Design review of a minibinder for a Mor transcription activator domain-containing protein

The starting design was a helical minibinder of 68 residues, set against a largely helical face of a Mor transcription activator domain-containing protein from Morganellaceae. All structures and outcomes described here are model predictions, and none was measured experimentally.

Target sequence: MAAKTEIVTLDQVQQLLPESLRHIASLIGYPATLKLIEVFGGTTFPFGRGKHPRGQHRQTMLIAAIGADAAACLSKHFAGTELYIPNAAAAMREWRNQRFLSEFNQLLTEGDSALMALSKLCPIFGFSDRHAWSLLSKYQQSDMLDKKQHDLF

Starting binder sequence: NRELLERMKRDPELREQFKRLFRRQFPNPGAAAFFDDFFEAADEEGEEAEYDEQIMLATIRYIMRNQQ

The two are predicted to dock like this:
Amino acid sequence: MAAKTEIVTLDQVQQLLPESLRHIASLIGYPATLKLIEVFGGTTFPFGRGKHPRGQHRQTMLIAAIGADAAACLSKHFAGTELYIPNAAAAMREWRNQRFLSEFNQLLTEGDSALMALSKLCPIFGFSDRHAWSLLSKYQQSDMLDKKQHDLF
Amino acid sequence: NRELLERMKRDPELREQFKRLFRRQFPNPGAAAFFDDFFEAADEEGEEAEYDEQIMLATIRYIMRNQQ
């Protein structure tokens, strides 16, 4: 259920991802890829041959960020090379926005007014009220409002 | 966050304060070893040191972003 919903809500995020990160996602999945970007975005991560102590410590940091299975997959695939990890700022902003909209809609479904939902979510996301209303307005005619029209009017 | 990194190179107490935040985000023992080894070898130069510095700066940025 969550994975299927995540895929649907990720459509605009996927379009904003550089091709190299979409390739990474095909290897390790989107959750691990997003964490990789979150922690290491904008860096070049060297996948050494594993003999150098620095390489072993870097592997430990990678495991801490994305998990052992995903880290092993990347290390095998990119062994002996290095990987530039784009920061993907546009995609990460859209991901954050989609999460906000999803949580907002959930709170409305649970019976909150729009004002109550914003009072709960804005501090969590670090949004001003003005920014939050701007996002809601931007996405009003999209999927978010098809099922919430009755609640607002 | 380069300024914070450079301060930690000079100030062992600040380094230890930050290490506690670092361990909270990356609790595995190997990550703590990366942290300690980085500052022990902070004067080293070369391609490997540059990669490690970029990685440390990225983790600092991530940790600071996740503070209240």

The binder's Phe22, Phe26 and Phe34 gathered around target Met61, with Asp37 nearby on target His57. Along the binder's fourth helix, Tyr51 and Ile55 lay against a target strand, and Tyr62 reached target Lys35, Glu38 and Val39. Binder Glu44, Glu48 and Asp52 formed salt bridges in the region of target Arg54 and Arg58. Each design was built on and compared with the best one so far, called the reference. Substitutions always name binder residues.

The first design carried Gly30Ala, at a third-helix glycine that only grazed target Thr60. Introduced into the reference, it produced no net change in predicted binding. The new methyl group rested on Thr60, apparently too small an addition to matter, and the starting design remained the reference.

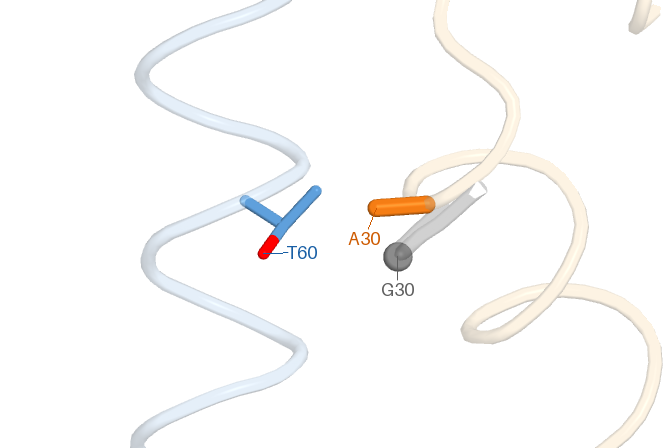
Gly30Ala beside target Thr60, with the old side chain in gray, the new one in orange and target residues in blue. Only one of the repeated predictions is pictured each time, with dashes for its possible hydrogen bonds; a bond that most other predictions lack is treated as absent in the text.

Arg61Leu replaced a fourth-helix arginine that hydrogen bonded to the backbone of target Gly41. With this substitution the modelled complex stayed about as strong as before, and the reference stood. Leucine made no lasting contact, while binder Arg65 picked up a hydrogen bond to the backbone of target Glu38, which may have compensated.

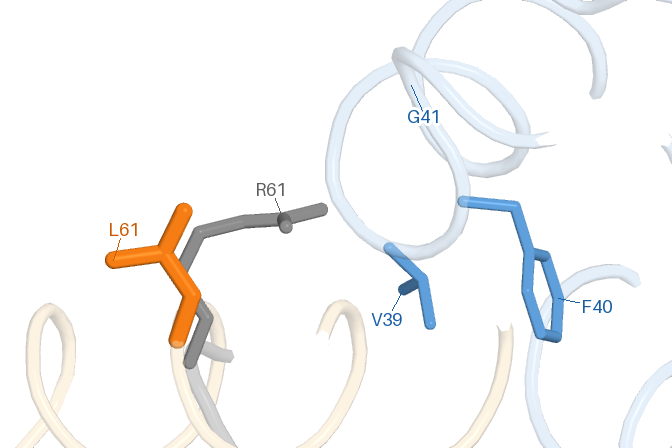
Arg61Leu with target Val39, Phe40 and Gly41.

Glu44Trp, Gln54Tyr and Arg61Asn were combined next. Binder Glu44 had formed a loop salt bridge with target Arg54, Gln54 had skimmed target Thr43 and Thr44, and Arg61 had bonded to target Gly41. Under these substitutions the predicted interface became far weaker, and they were dropped. No reliable binding arrangement emerged, so the loss could not be traced to any one of them.

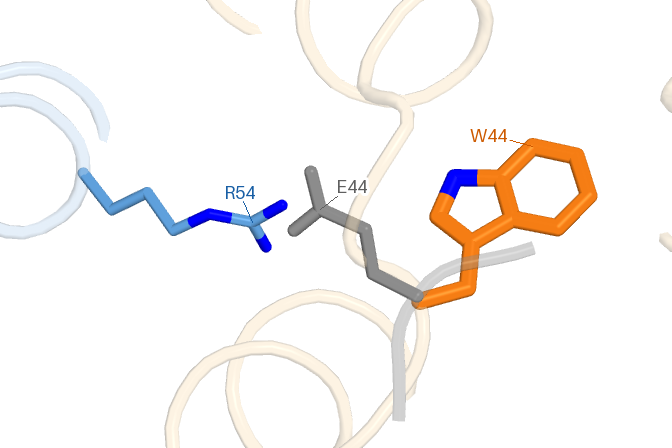
Glu44Trp with target Arg54.

Arg65Leu altered a residue near the binder's C-terminus that only brushed target Glu38. The predicted interaction was essentially unaffected, and the substitution was not kept. Leucine found no stable partner, suggesting that this position lay too far out to contribute much.

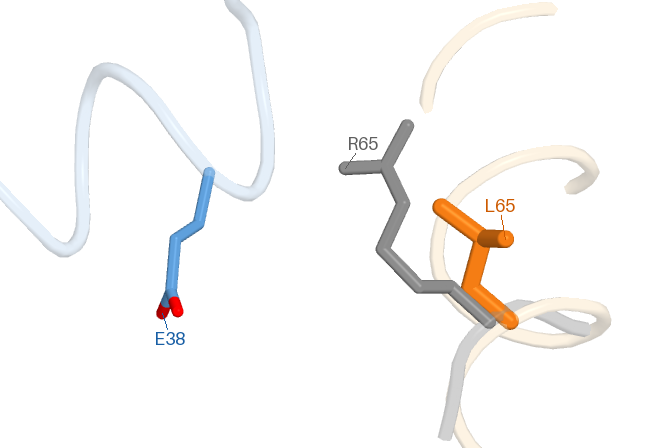
Arg65Leu with target Glu38.

Asp37Glu lengthened a third-helix acid that lay against target His57 and hydrogen bonded to it. Predicted binding stayed put, as did the reference. Glutamate still touched the histidine but lost the hydrogen bond, which therefore seemed to be worth little.

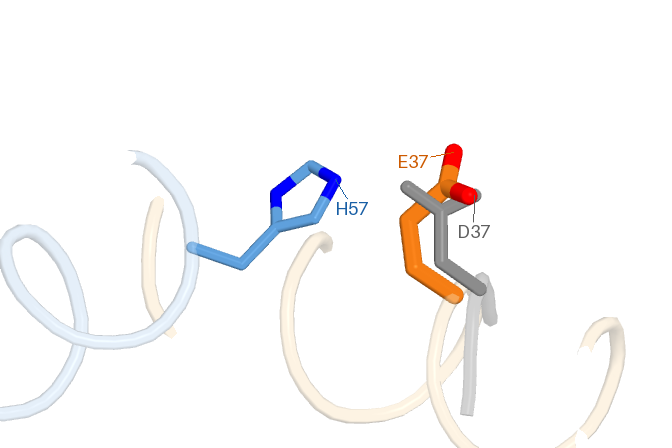
Asp37Glu with target His57.

Tyr51Trp enlarged a ring that covered target Thr44 and Pro46 and hydrogen bonded to target Glu82. Placed in the reference, it made no real difference to computed binding and was not adopted. Tryptophan rested on Pro46 and Glu82 without that bond, so a broad aromatic face probably mattered more here than the hydroxyl.

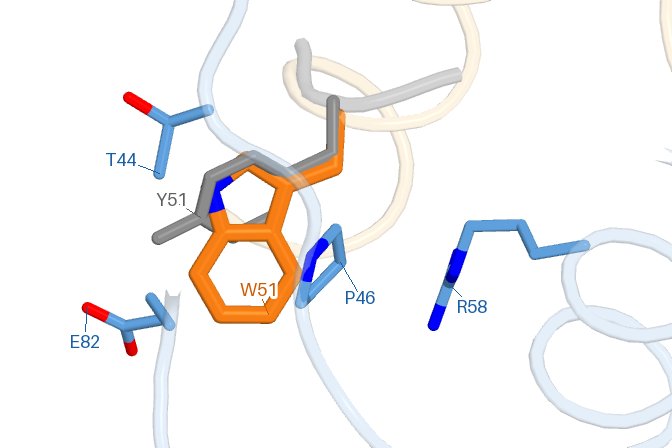
Tyr51Trp with target Thr44, Pro46, Arg58 and Glu82.

Another design joined Glu48Gln, Gln54Phe and Tyr62Phe. Binder Glu48 had touched target Arg54 and formed a salt bridge with target Arg58, while Gln54 had only skirted the strand. Tyr62 had lain over target Glu38 and Val39 and bonded to target Lys35. Owing to these substitutions the modelled complex weakened greatly, and they were discarded. It had no dependable pose to inspect. Removing both a charge and a hydroxyl may have been costly, but the added ring could also have been responsible.

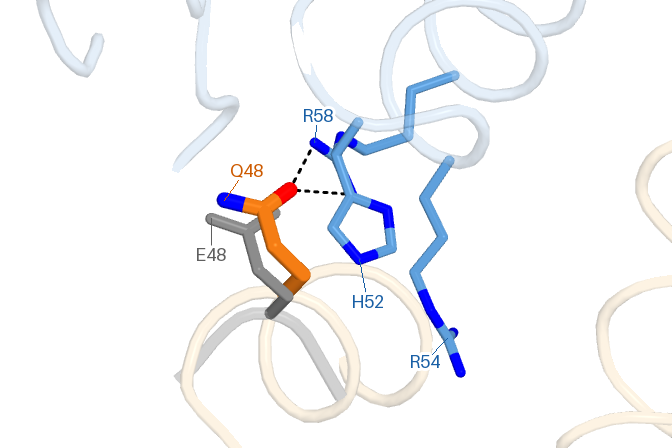
Glu48Gln with target His52, Arg54 and Arg58.

Asp37Ala shortened the acid that touched and hydrogen bonded to target His57. Under this substitution the predicted interface became stronger, and the design became the reference. Alanine kept contact with His57, binder Phe34 now reached target Arg58, and the backbone of binder Gly30 bonded to target Thr60, although Glu48 lost a backbone hydrogen bond to Arg58. Since glutamate had been neutral here, the benefit plausibly came from removing an acid that was costly to strip of water, letting the helix settle closer.

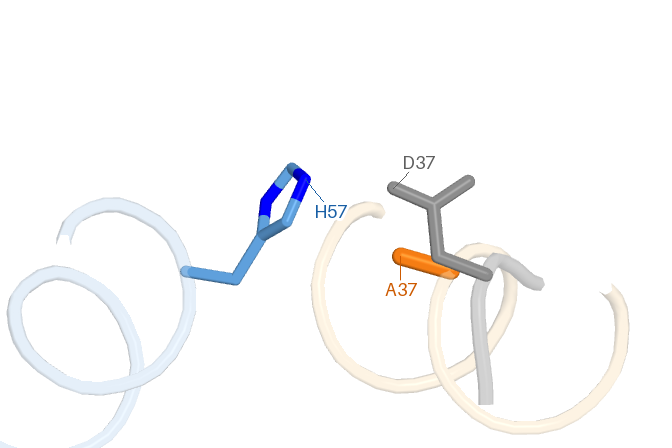
Asp37Ala with target His57.

Phe26Gln, Ala33Lys and Ala58Leu followed. The binder's loop residue Phe26 had nestled among target Val39, Met61, Ala64 and Ala65. Ala33 had lightly touched target His57, and Ala58 had just reached target Val39, Phe40 and Thr43. The predicted interaction suffered badly, and the reference was retained. The model could not place this binder with confidence. A polar amide in a nonpolar patch was one likely cause, and crowding at either alanine was another.

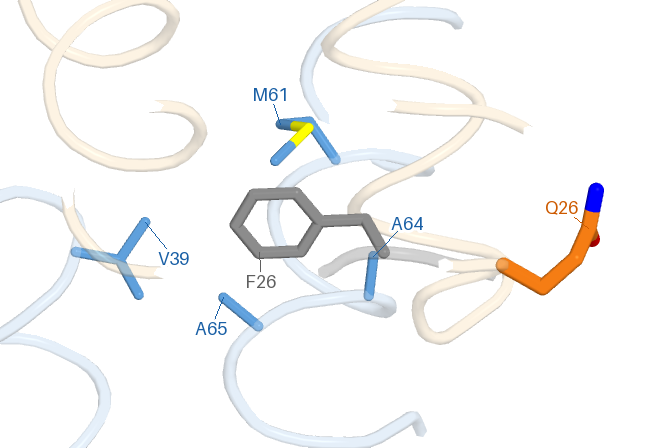
Phe26Gln, with the variant laid onto the earlier design's pose, among target Val39, Met61, Ala64 and Ala65.

Ile55Tyr changed a fourth-helix residue seated against target Phe40, Phe45 and Arg58. Predicted binding went down sharply, and isoleucine was kept. Tyrosine reached target Thr43 and Thr44 and hydrogen bonded to the backbone of Thr44 and Phe45, but it left Phe40, while binder Phe34 and Asp52 lost their close fit against Arg58. The new bonds apparently could not repay the disruption of a snug hydrophobic site.

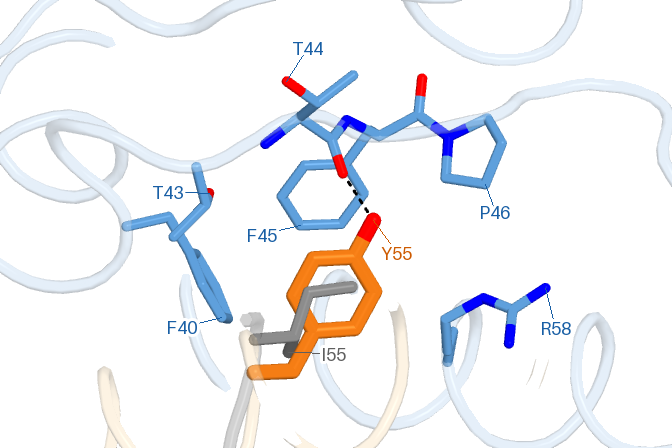
Ile55Tyr with target Phe40, Thr43, Thr44, Phe45, Pro46 and Arg58.

Phe34Arg replaced the third-helix ring that lay against target His57, Arg58 and Met61. Introduced into the reference, it produced a large loss in predicted binding and was rejected. Arginine touched His57 and Thr60 but not Met61, and binder Phe26 also came away from Met61. This suggested that Phe34 helped hold the hydrophobic cluster together, a role ill suited to a positive charge near target Arg58.

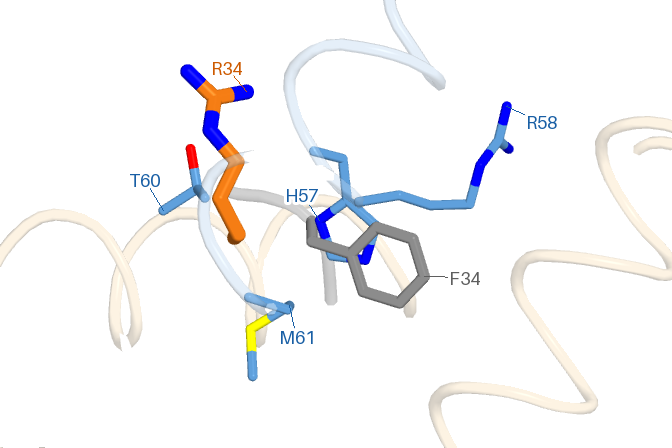
Phe34Arg with target His57, Arg58, Thr60 and Met61.

Gly30Ala was then tried in the Asp37Ala background, where the glycine backbone bonded to target Thr60. The modelled complex held about as well as before, so glycine stayed. Alanine preserved the bond and added side-chain contact with Thr60, indicating room for a methyl group but little reward for it.

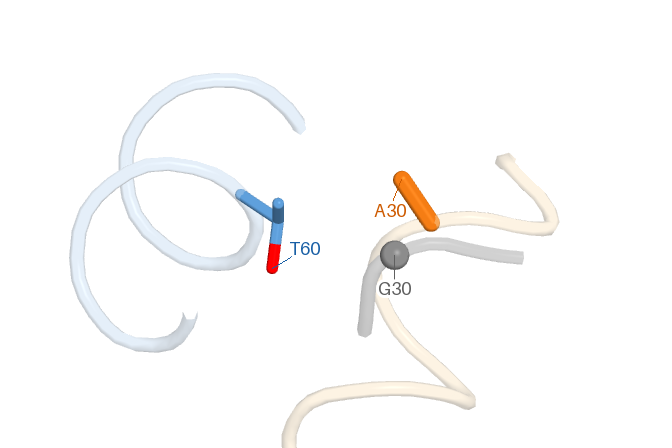
Gly30Ala with target Thr60.

Phe26Tyr added a hydroxyl to the ring lying among target Val39, Met61, Ala64 and Ala65. Under this substitution the computed interface became much weaker, and it was set aside. Tyrosine retained Met61 and Ala64 but lost Val39 and Ala65. The patch probably had neither space nor a bonding partner for a polar tip.

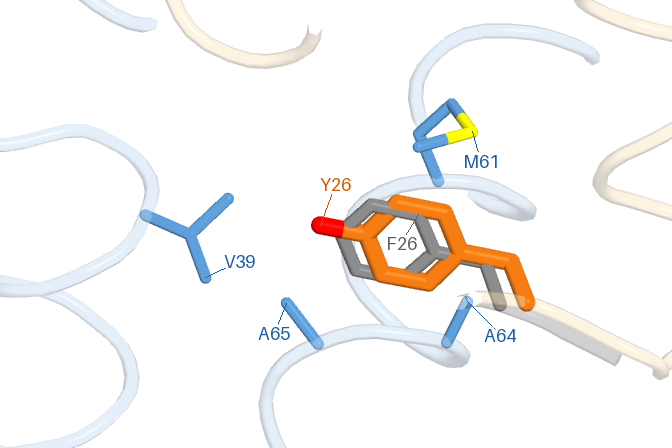
Phe26Tyr with target Val39, Met61, Ala64 and Ala65.

Phe22Leu, Tyr51Trp and Ile55Tyr were made together. Binder Phe22 had leaned on target Met61, Tyr51 on target Thr44, Pro46 and Glu82, and Ile55 on target Phe40, Phe45 and Arg58. The predicted interaction suffered heavily, leaving the reference unchanged. No trustworthy pose was found. Ile55Tyr had been very damaging alone and could account for this, whereas Tyr51Trp had earlier been neutral. The effect of Phe22Leu remained unknown.

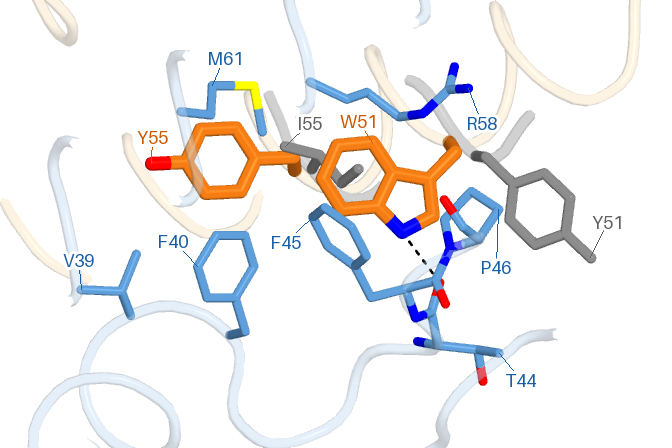
Tyr51Trp and Ile55Tyr with target Val39, Phe40, Thr44, Phe45, Pro46, Arg58 and Met61.

Phe34Trp, Glu48Pro and Ala58Gly made up the next design. Binder Phe34 had contacted target His57, Arg58 and Met61, Glu48 had engaged target Arg54 and Arg58, and Ala58 had lain at the fringe of target Val39, Phe40 and Thr43. Predicted binding fell steeply, and none was carried forward. The binder's position was too uncertain to read contacts. Proline and glycine both tend to destabilize helices and may have undermined the fourth, so tryptophan could not be judged separately.

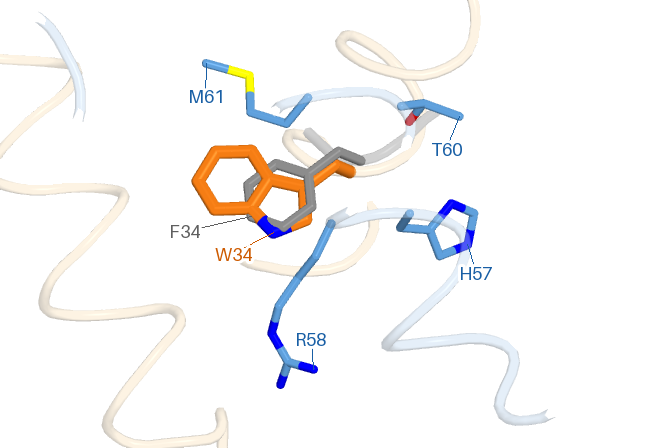
Phe34Trp with target His57, Arg58, Thr60 and Met61.

Glu16Arg, Ala41Leu and Ala58Ser were also combined. Binder Glu16, in the second helix, had no persistent target contact. Ala41 had grazed target Arg54, and Ala58 had grazed target Val39, Phe40 and Thr43. Introduced into the reference, the set produced a gain in predicted binding, and this design became the new reference. Leu41 lay along Arg54 and made a backbone hydrogen bond with it, Ser58 bonded to the backbone of Val39, and Arg16 stayed clear of the target. Leucine can cover the nonpolar stem of an arginine, and serine can reach a backbone group in little space. Either may have helped, but no substitution was tested alone.

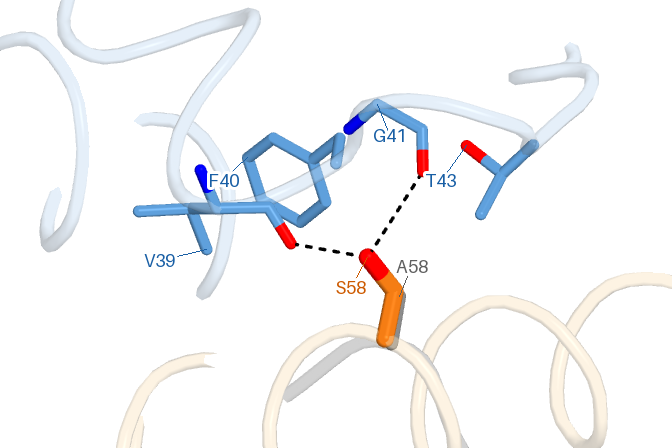
Ala58Ser with target Val39, Phe40, Gly41 and Thr43.

Phe34Leu put a smaller hydrophobic residue in place of the ring against target His57, Arg58 and Met61. Owing to this substitution the modelled complex weakened, and phenylalanine was retained. Leucine kept His57 and Met61 but not Arg58, and the bond from binder Gly30 to target Thr60 disappeared. The loss was milder than with arginine, suggesting that nonpolar character did part of the job and the ring's breadth did the rest.

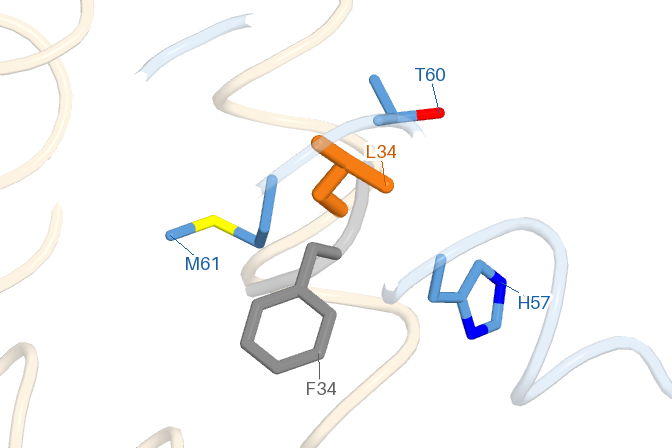
Phe34Leu, with the old binder laid onto the new pose, beside target His57, Thr60 and Met61.

Gly30Ala was next joined with Tyr51Pro and Gln54Arg. Binder Gly30 had bonded to target Thr60, Tyr51 had covered target Thr44, Pro46 and Glu82 while bonding to the last, and Gln54 had brushed target Thr43. Under these substitutions the predicted interface became far weaker, and the reference stood. Ala30 touched Thr60 without the bond, Pro51 reached only Pro46, and the new arginine merely skimmed the target. Binder Glu44 also lost its salt bridge to target Arg54. As Gly30Ala alone had been neutral, the likeliest cause was trading a ring for a helix-breaking proline, though Gln54Arg could not be excluded.

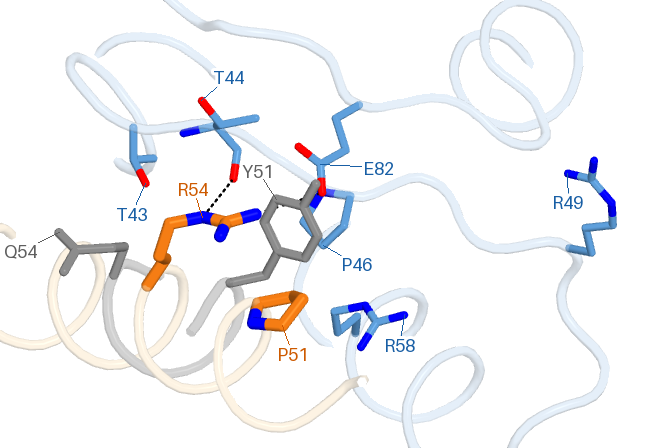
Tyr51Pro and Gln54Arg with target Thr43, Thr44, Pro46, Arg49, Arg58 and Glu82.

The best design overall carried Glu16Arg, Asp37Ala, Ala41Leu and Ala58Ser. It was predicted to bind far better than the starting design, with a confidently modelled interface.

Final binder sequence: NRELLERMKRDPELRRQFKRLFRRQFPNPGAAAFFDAFFELADEEGEEAEYDEQIMLSTIRYIMRNQQ

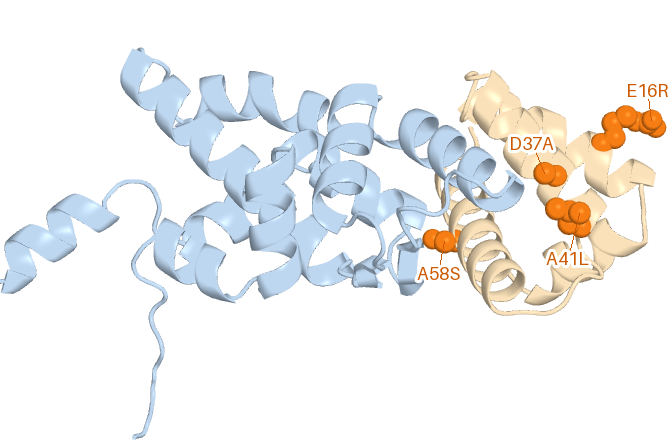
The whole final complex, with the target in pale blue, the binder in pale orange and the side chains that differ from the start as orange spheres.

For this target, the predictions favored closely fitted hydrophobic anchors: phenylalanine at binder positions 26 and 34 around target Met61, and isoleucine at 55 against target Phe40 and Phe45. Position 51 accepted either tyrosine or tryptophan over target Pro46, and position 37 did best with a small, uncharged alanine beside target His57. Leu41 and Ser58 were favored as part of a set with Arg16. Binder Glu44, Glu48 and Asp52 complemented the target's Arg49, Arg54 and Arg58, and they seemed worth preserving along with Phe22 and Tyr62, although none was tested singly. Positions 30, 61 and 65 tolerated the single substitutions tried. The predictions argued against tyrosine at 26 or 55, against a positive charge or a smaller side chain at 34, and, less directly, against proline in the fourth helix.